# Tuning a minibinder against a DUF4437 domain-containing protein

The target was a DUF4437 domain-containing protein, or possibly one domain of it. Its binding site lay mostly on β-strands, with neighbouring loops contributing.

Target sequence: MASRSQDLTPLASKESMTKTGVKITYLWGSLEEGEFRGALLKFPPGVSAALSSKANTLHAVLIKGKIAYQTQSSLKALKPGSYFGSNGLHAHQLSFNDDDESFIYVRSDGEFDIILNPKP

Starting sequence of the 93-residue minibinder: LPVDALLVFTDDDDDNDFRLALLVGFGPNLVRVTIFVPKDDDDDDDEEKILRKMPRIARRLIRRFAKENGYGPEVLEQMLEQFEKFIEIIDED

Modelled complex:
Amino acid sequence: MASRSQDLTPLASKESMTKTGVKITYLWGSLEEGEFRGALLKFPPGVSAALSSKANTLHAVLIKGKIAYQTQSSLKALKPGSYFGSNGLHAHQLSFNDDDESFIYVRSDGEFDIILNPKP
Amino acid sequence: LPVDALLVFTDDDDDNDFRLALLVGFGPNLVRVTIFVPKDDDDDDDEEKILRKMPRIARRLIRRFAKENGYGPEVLEQMLEQFEKFIEIIDED
Repeated sequence: MASRSQDLTPLASKESMTKTGVKITYLWGSLEEGEFRGALLKFPPGVSAALSSKANTLHAVLIKGKIAYQTQSSLKALKPGSYFGSNGLHAHQLSFNDDDESFIYVRSDGEFDIILNPKP
Repeated sequence: LPVDALLVFTDDDDDNDFRLALLVGFGPNLVRVTIFVPKDDDDDDDEEKILRKMPRIARRLIRRFAKENGYGPEVLEQMLEQFEKFIEIIDED
């Protein structure tokens, strides 16, 4: 019998579309404060976005596509398998390639949000 | 602590091997296991098709990882279920 509650039906395979057109699919976990969840984020091509985290721990991995990560001093090109993350309140600034959709996997123990930034 | 696993093509675009990474998370920890897959004579497949071709290897590694770390069958089933959802999303889109 596989009746564990941490993979509740509301979170499994749940899709939502943000106001930004970013698709979020939760793969597992719980949205309760302090509990971990994992989600696959699908970004349209040609956008800039902030991945804003309130989590104690957030891990993000580029699954597919090509993006640029904005640091204080430079723009770092990320490839599939590239990782970024944070502990505590943080905003990750991302620019997405113009050619195809991109997928980012995010696992965290707290809330995160996606805020699209208008391109110049 | 919850355990999750997924597969990703890593950052090598060279034509000798396909590089895959099995990412396994448990609570605040994330472990990366790199997988090297030799390229066949027919190498005109795109990344999405190759990712579909290798799910058997990924499932085997997930089972091995769970066994080596003492995770029970319920946790293993959750890991495999999460992996199947991941593959469906990547393959469909």

The binder's three strands faced target residues including Val61, Tyr83, Tyr105 and Arg107, while its second helix lay against target Leu27, Trp28, Leu40 and Phe103. Each trial modified the parent sequence, meaning the best design up to that point. All structures and outcomes described here were computed predictions, not experimental measurements.

## Trial 1: N29R

Binder Asn29, in strand 3, only grazed target His59 and Arg107. N29R against the parent sequence was a tie in predicted binding. Arginine remained just as peripheral, which probably explained the tolerance, although binder Thr10 gained contact with target Pro80.

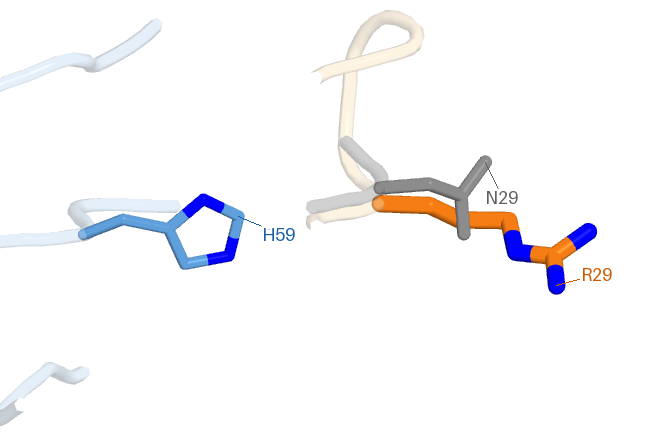
N29R beside target His59, with the old side chain gray, the new one orange and the target blue. In every panel, a dashed line is a polar contact in that particular model; some don't hold up in repeat predictions, and the text doesn't count them.

## Trial 2: T34S

Binder Thr34, in strand 3, had no lasting target contact. Grafting T34S onto the parent sequence loosened its predicted grip. Serine made no lasting contact either, so the interface offered no explanation; threonine's greater preference for strands may have mattered.

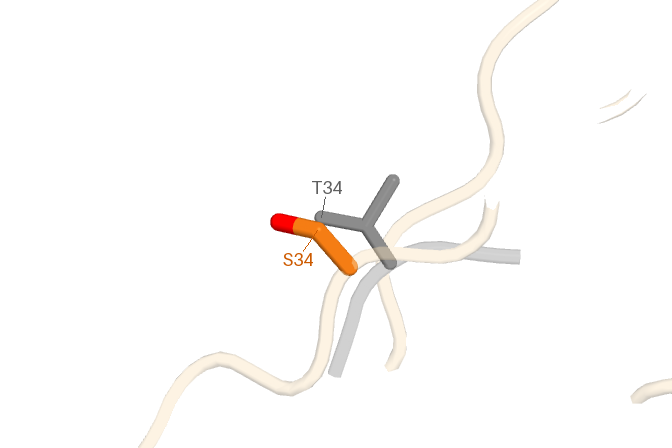
T34S, with no target residue near enough to be drawn.

## Trial 3: Q82I

Binder Gln82, in helix 2, rested against target Trp28. For Q82I, predicted binding was higher. Isoleucine kept that contact and added target Leu27, suggesting that this hydrophobic patch preferred a branched hydrocarbon to a polar amide. Q82I was carried forward.

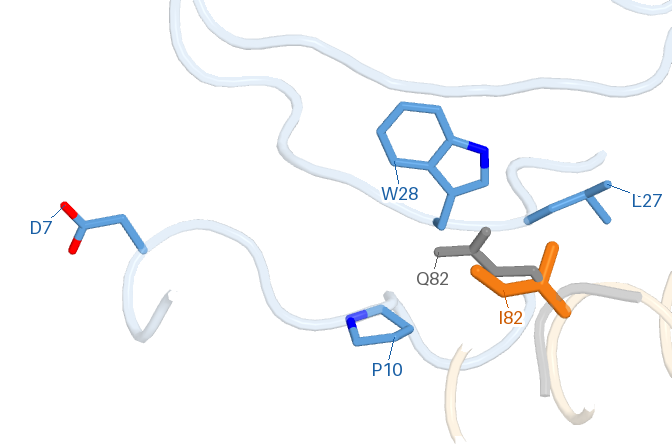
Q82I with target Asp7, Pro10, Leu27 and Trp28.

## Trial 4: D93N

Asp93, at the binder's C-terminus, sat near the like charge of target Glu101. In short, D93N was predicted to worsen binding. Asparagine hydrogen-bonded to target Lys42 and lay against both it and Phe103. These apparently favorable contacts did not explain the result, and the parent sequence was kept.

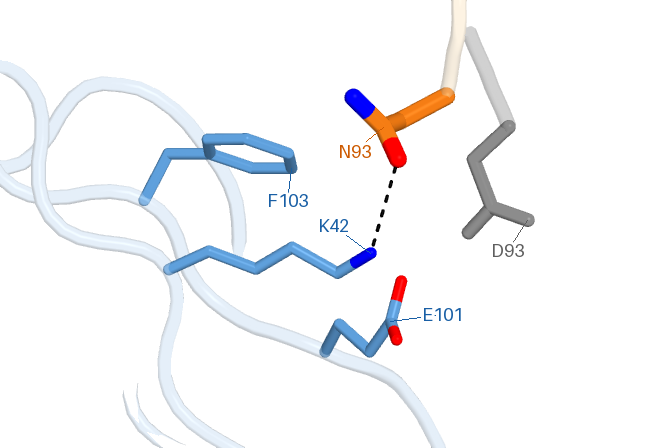
D93N with target Lys42, Glu101 and Phe103.

## Trial 5: L6F, R19P, P28L and L30M

Binder Leu6 (strand 1) touched target Tyr105, while Arg19 (strand 2) had no regular partner. The binder's loop residue Pro28 met target Phe36 and made a backbone hydrogen bond to His59; binder Leu30 (strand 3) contacted target His59, Tyr83 and Arg107. Together, the substitutions were predicted to render the binder far less potent.

Phe6 added target Ile63, Leu28 added target Thr57, Met30 lost target His59, and Pro19 remained unengaged. Proline, lacking a backbone NH, may have disturbed strand 2, but no single cause was isolated.

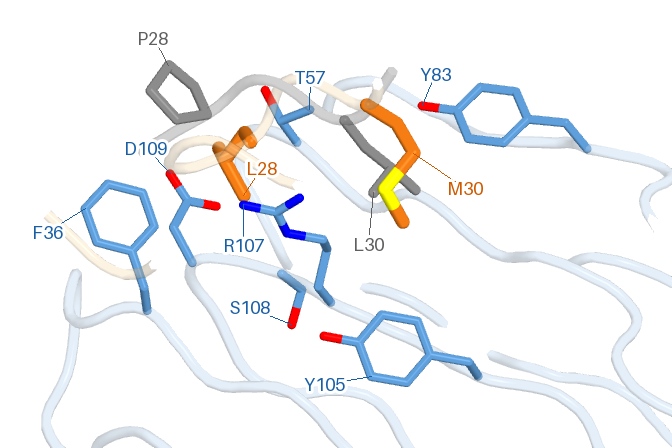
P28L and L30M with target residues including Phe36, Thr57, Tyr83 and Arg107.

## Trial 6: L6M, D12E, I82Q and K85R

Binder Leu6 touched target Tyr105, and binder Asp12 occupied a loop without persistent target contact. In helix 2, Ile82 and Lys85 both met target Leu27, with Ile82 also reaching target Trp28. Predicted binding moved sharply downward with these substitutions. The variant could not be placed reliably on the target. Undoing Q82I plausibly contributed, though the other effects were unresolved.

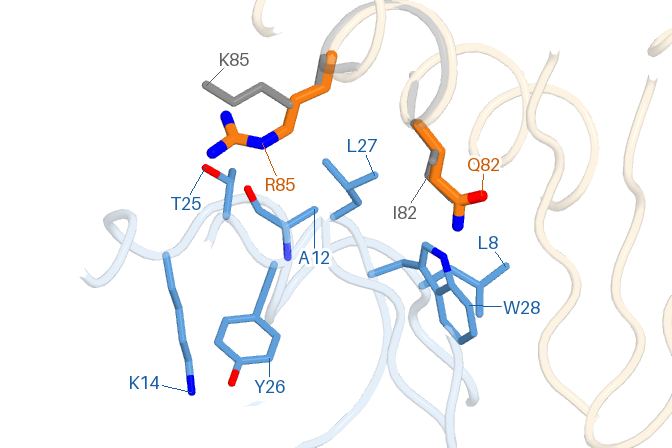
K85R and I82Q with target residues including Thr25, Leu27 and Trp28.

## Trial 7: P28Q

Binder Pro28 lay against target Phe36, its backbone bonded to target His59. Between P28Q and the parent sequence, the predicted advantage went to the parent. Glutamine touched target Phe36 and Thr57 but lost the hydrogen bond. Proline's rigid ring may have helped hold the loop in a suitable shape.

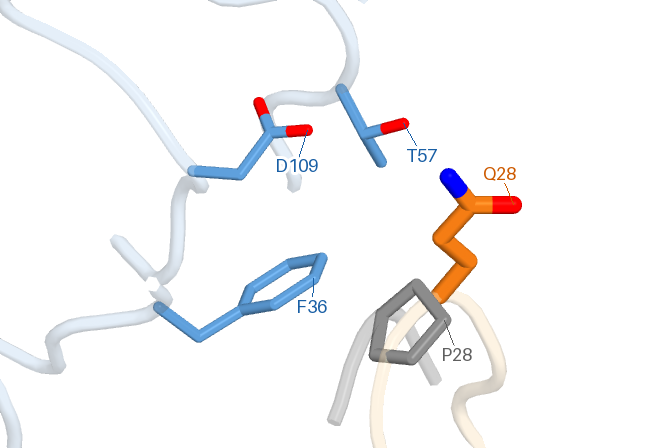
P28Q with target Phe36, Thr57 and Asp109.

## Trial 8: L30S

Binder Leu30 nestled among target His59, Tyr83 and Arg107. Introducing L30S greatly loosened the modelled grip. No dependable bound arrangement emerged. Serine was probably too small and polar to replace leucine against the aromatic rings.

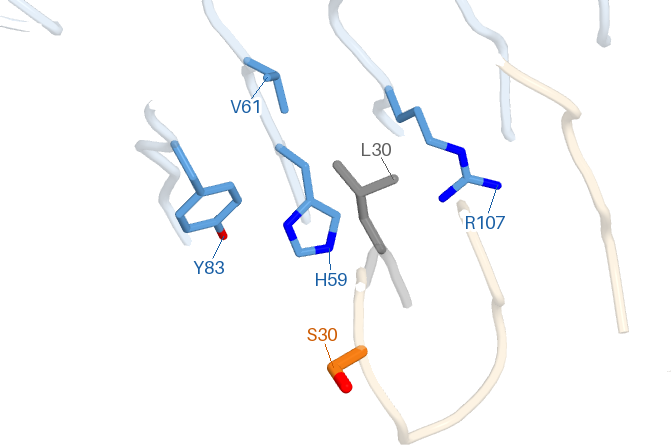
L30S overlaid on the parent's pose, with target His59, Val61, Tyr83 and Arg107.

## Trial 9: G27S

Binder Gly27, in the loop between strands 2 and 3, hydrogen-bonded through its backbone to target Arg107. For G27S, predicted binding was far lower. The binder's placement became uncertain. Glycine needs little room and adopts backbone angles that other residues resist, and either property may have been required.

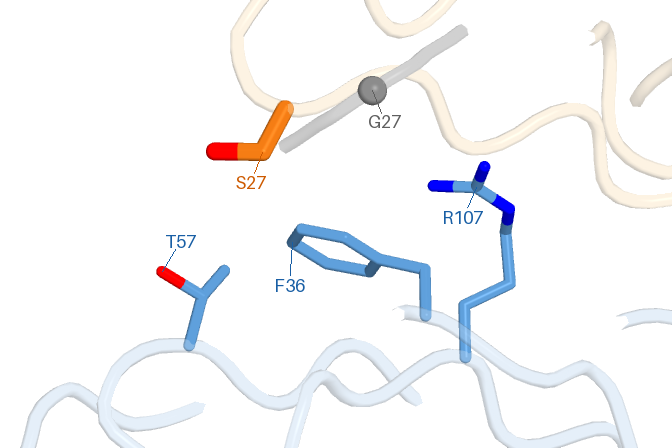
G27S overlaid on the parent's pose, with target Phe36, Thr57 and Arg107.

## Trial 10: G25V

Binder Gly25, in strand 2, lightly brushed target Arg107. The prediction for G25V was much worse binding. Valine found no stable partner, and binder Pro28 lost target Phe36. Binder Asp4 gained a hydrogen bond to target Trp28 but lost its salt bridge with Arg107. The added bulk seemed to act indirectly, displacing neighbouring contacts.

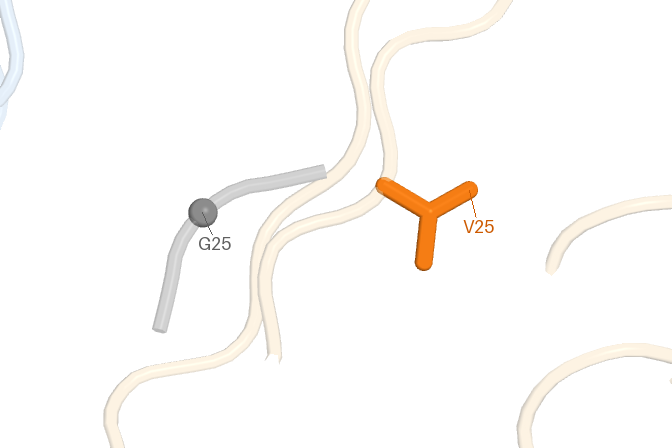
G25V with the parent overlaid on the new pose and no target residue near enough to be drawn.

## Trial 11: P2A, T10V, N29D and Q78F

Binder Pro2 (N-terminal loop) touched target Leu8, and binder Thr10 (strand 1) touched target Pro80. In this parent, Asn29 made a backbone hydrogen bond to target Arg107, while Gln78 (helix 2) lacked a consistent contact. The four substitutions were predicted to leave the binder far less potent. Without a trustworthy model of the complex, the contacts could not identify a cause.

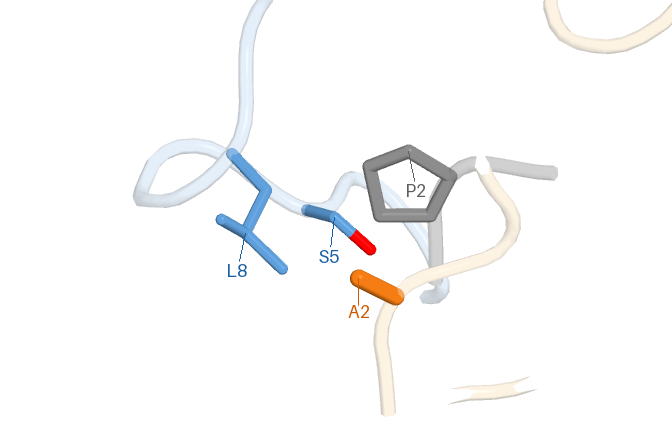
P2A overlaid on the parent's pose, with target Ser5 and Leu8.

## Trial 12: P2W, L6V, G25Y and Q78F

Binder Pro2 and Leu6 met target Leu8 and Tyr105, respectively; Gly25 skimmed target Arg107, and binder Gln78 was unengaged. The direction of predicted binding was steeply downward. No clear binding geometry remained. Given G25V, tyrosine at position 25 was a reasonable but unproven suspect.

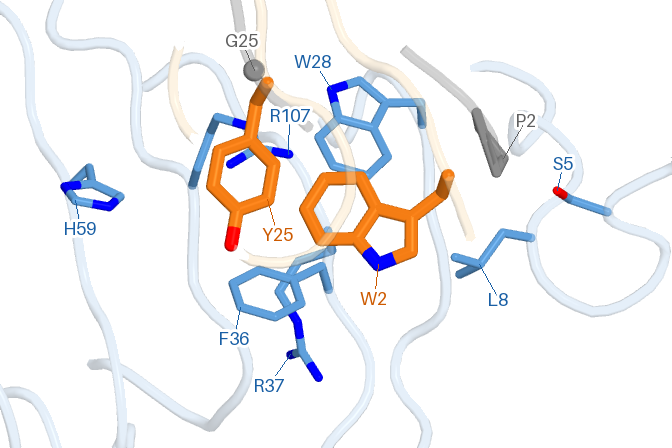
P2W and G25Y overlaid on the parent's pose, with target residues including Leu8, Trp28, Phe36 and Arg107.

## Trial 13: L23E

Binder Leu23, in strand 2, rested on target Val61. Comparing L23E with the parent sequence gave the parent a large predicted advantage. The variant's position on the target was unresolved. Burying a carboxylate against valine would probably cost hydration without supplying a compensating partner.

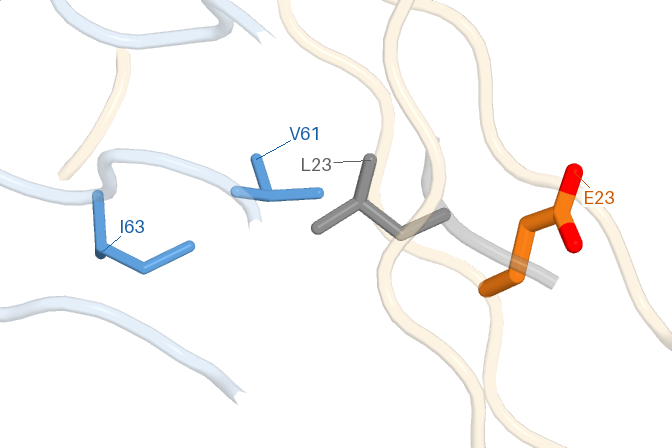
L23E with target Val61 and Ile63.

## Trial 14: L6V, K85Y, I90L and D93N

Binder Leu6 touched target Tyr105. In helix 2, Lys85 met target Leu27, and Ile90 met target Leu40, Ile63 and Phe103; binder Asp93 lay near target Glu101. Grafting these substitutions onto the parent sequence greatly improved its predicted grip.

Val6 and Leu90 preserved their predecessors' contacts, Tyr85 spread across target Ser13, Thr25 and Leu27, and Asn93 again engaged target Lys42 and Phe103. Binder Asp4 also settled against target Arg107, and binder Phe86 against target Leu27. Tyrosine's broad ring offered a plausible explanation, but its contribution was not isolated. D93N had been unfavorable alone, so it either depended on context or was outweighed. All four substitutions were carried forward.

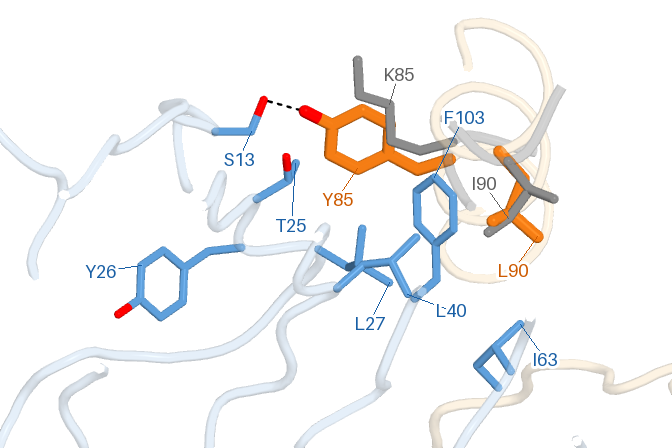
K85Y and I90L with target residues including Ser13, Thr25, Leu27, Leu40, Ile63 and Phe103.

## Trial 15: P2A, D4E, N29V and Y85D

Binder Pro2 and Asp4 (strand 1) touched target Trp28, and Asp4 also bonded to target Tyr105 and Arg107. Binder Asn29 grazed target His59 and Arg107, while Tyr85 covered target Ser13, Thr25 and Leu27. For this combination, predicted binding was lower.

Ala2, Glu4 and Val29 largely kept the earlier contacts, but Asp85 scarcely reached target Leu27, and binder Pro28 lost its bond to target His59. Removing the aromatic ring was a likely contributor, although it was not tested alone.

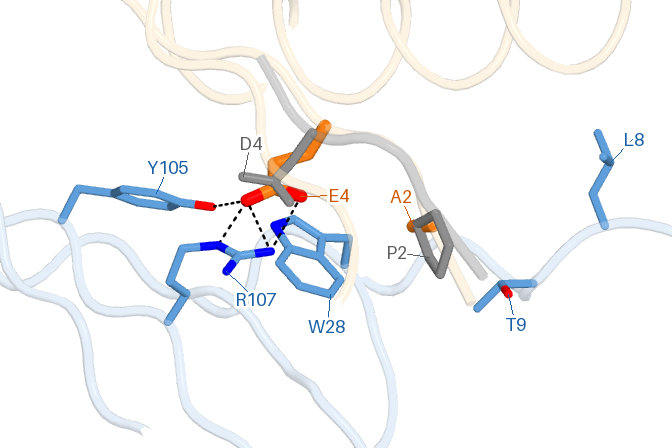
D4E and P2A with target residues including Trp28, Tyr105 and Arg107.

## Trial 16: F86V

Binder Phe86, in helix 2, spanned target Leu27, Leu40 and Ile63. In brief, F86V was expected to bind far worse. Valine only brushed target Leu27, binder Leu90 lost target Leu40, and binder Pro28 lost its bond to target His59. The smaller side chain apparently left this hydrophobic surface underfilled.

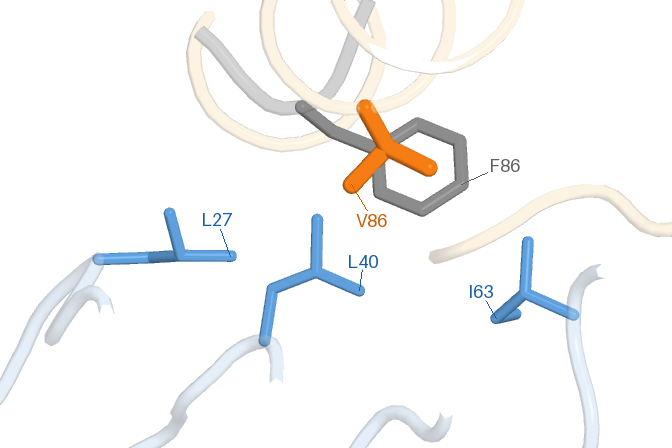
F86V with target Leu27, Leu40 and Ile63.

## Trial 17: T10R

Binder Thr10 made glancing contact with target Pro80. T10R was predicted to make the binder far less potent. Arginine reached target Lys79 and Pro80, but binder Pro28, Tyr85 and Phe86 lost interactions with target His59, Thr25 and Leu40, respectively. A long cation beside a lysine may have shifted the whole binder.

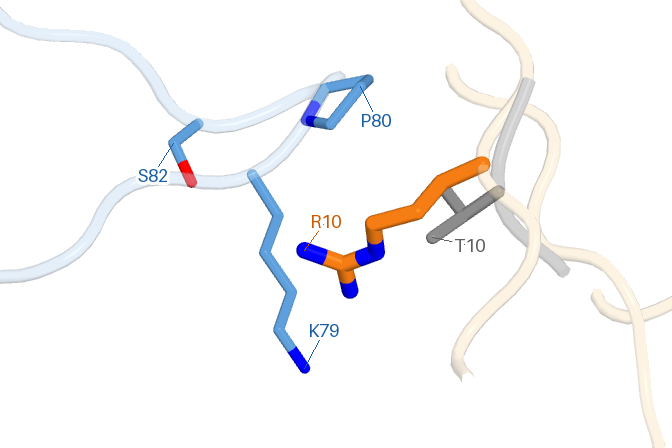
T10R with target Lys79, Pro80 and Ser82.

## Trial 18: G27M

Binder Gly27 still made its backbone hydrogen bond to target Arg107. With G27M, computed binding went sharply downward. As with serine, no reliable complex emerged, suggesting that the loop needed glycine whatever the replacement's polarity.

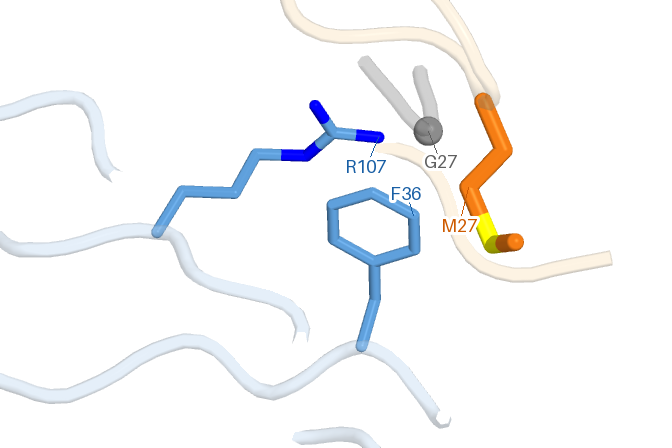
G27M with target Phe36 and Arg107.

## What the target wanted from a binder

The best design came from trial 14 and carried L6V, Q82I, K85Y, I90L and D93N. It was predicted to bind far better than the starting design, with a confidently modelled interface.

Final sequence: LPVDAVLVFTDDDDDNDFRLALLVGFGPNLVRVTIFVPKDDDDDDDEEKILRKMPRIARRLIRRFAKENGYGPEVLEQMLEIFEYFIEILDEN

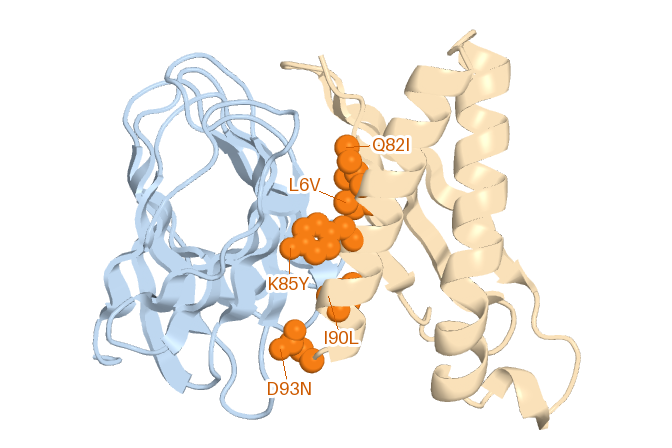
The final complex, with the target pale blue, the binder pale orange and side chains differing from the start as orange spheres.

Along binder helix 2, the predictions favored substantial hydrophobic side chains: Ile82 against target Trp28, Phe86 across target Leu27, Leu40 and Ile63, and aliphatic residues at 89 and 90. Binder Tyr85, Val6, Leu90 and Asn93 were supported only as a group.

On the binder's sheet, they favored leucine at 23 and 30, facing target Val61 and Tyr83. Binder Val8 and Arg32 contacted target Gly81, and acidic Asp4 paired with target Tyr105 and Arg107. Binder Gly25, Gly27 and Pro28 were best retained, probably to present the loop backbone to target Arg107 and His59.

The predictions argued against replacing those glycines, putting polar residues at 23 or 30, shrinking position 86, or placing arginine at 10. Extra local contacts were not enough by themselves, particularly when established ones were lost.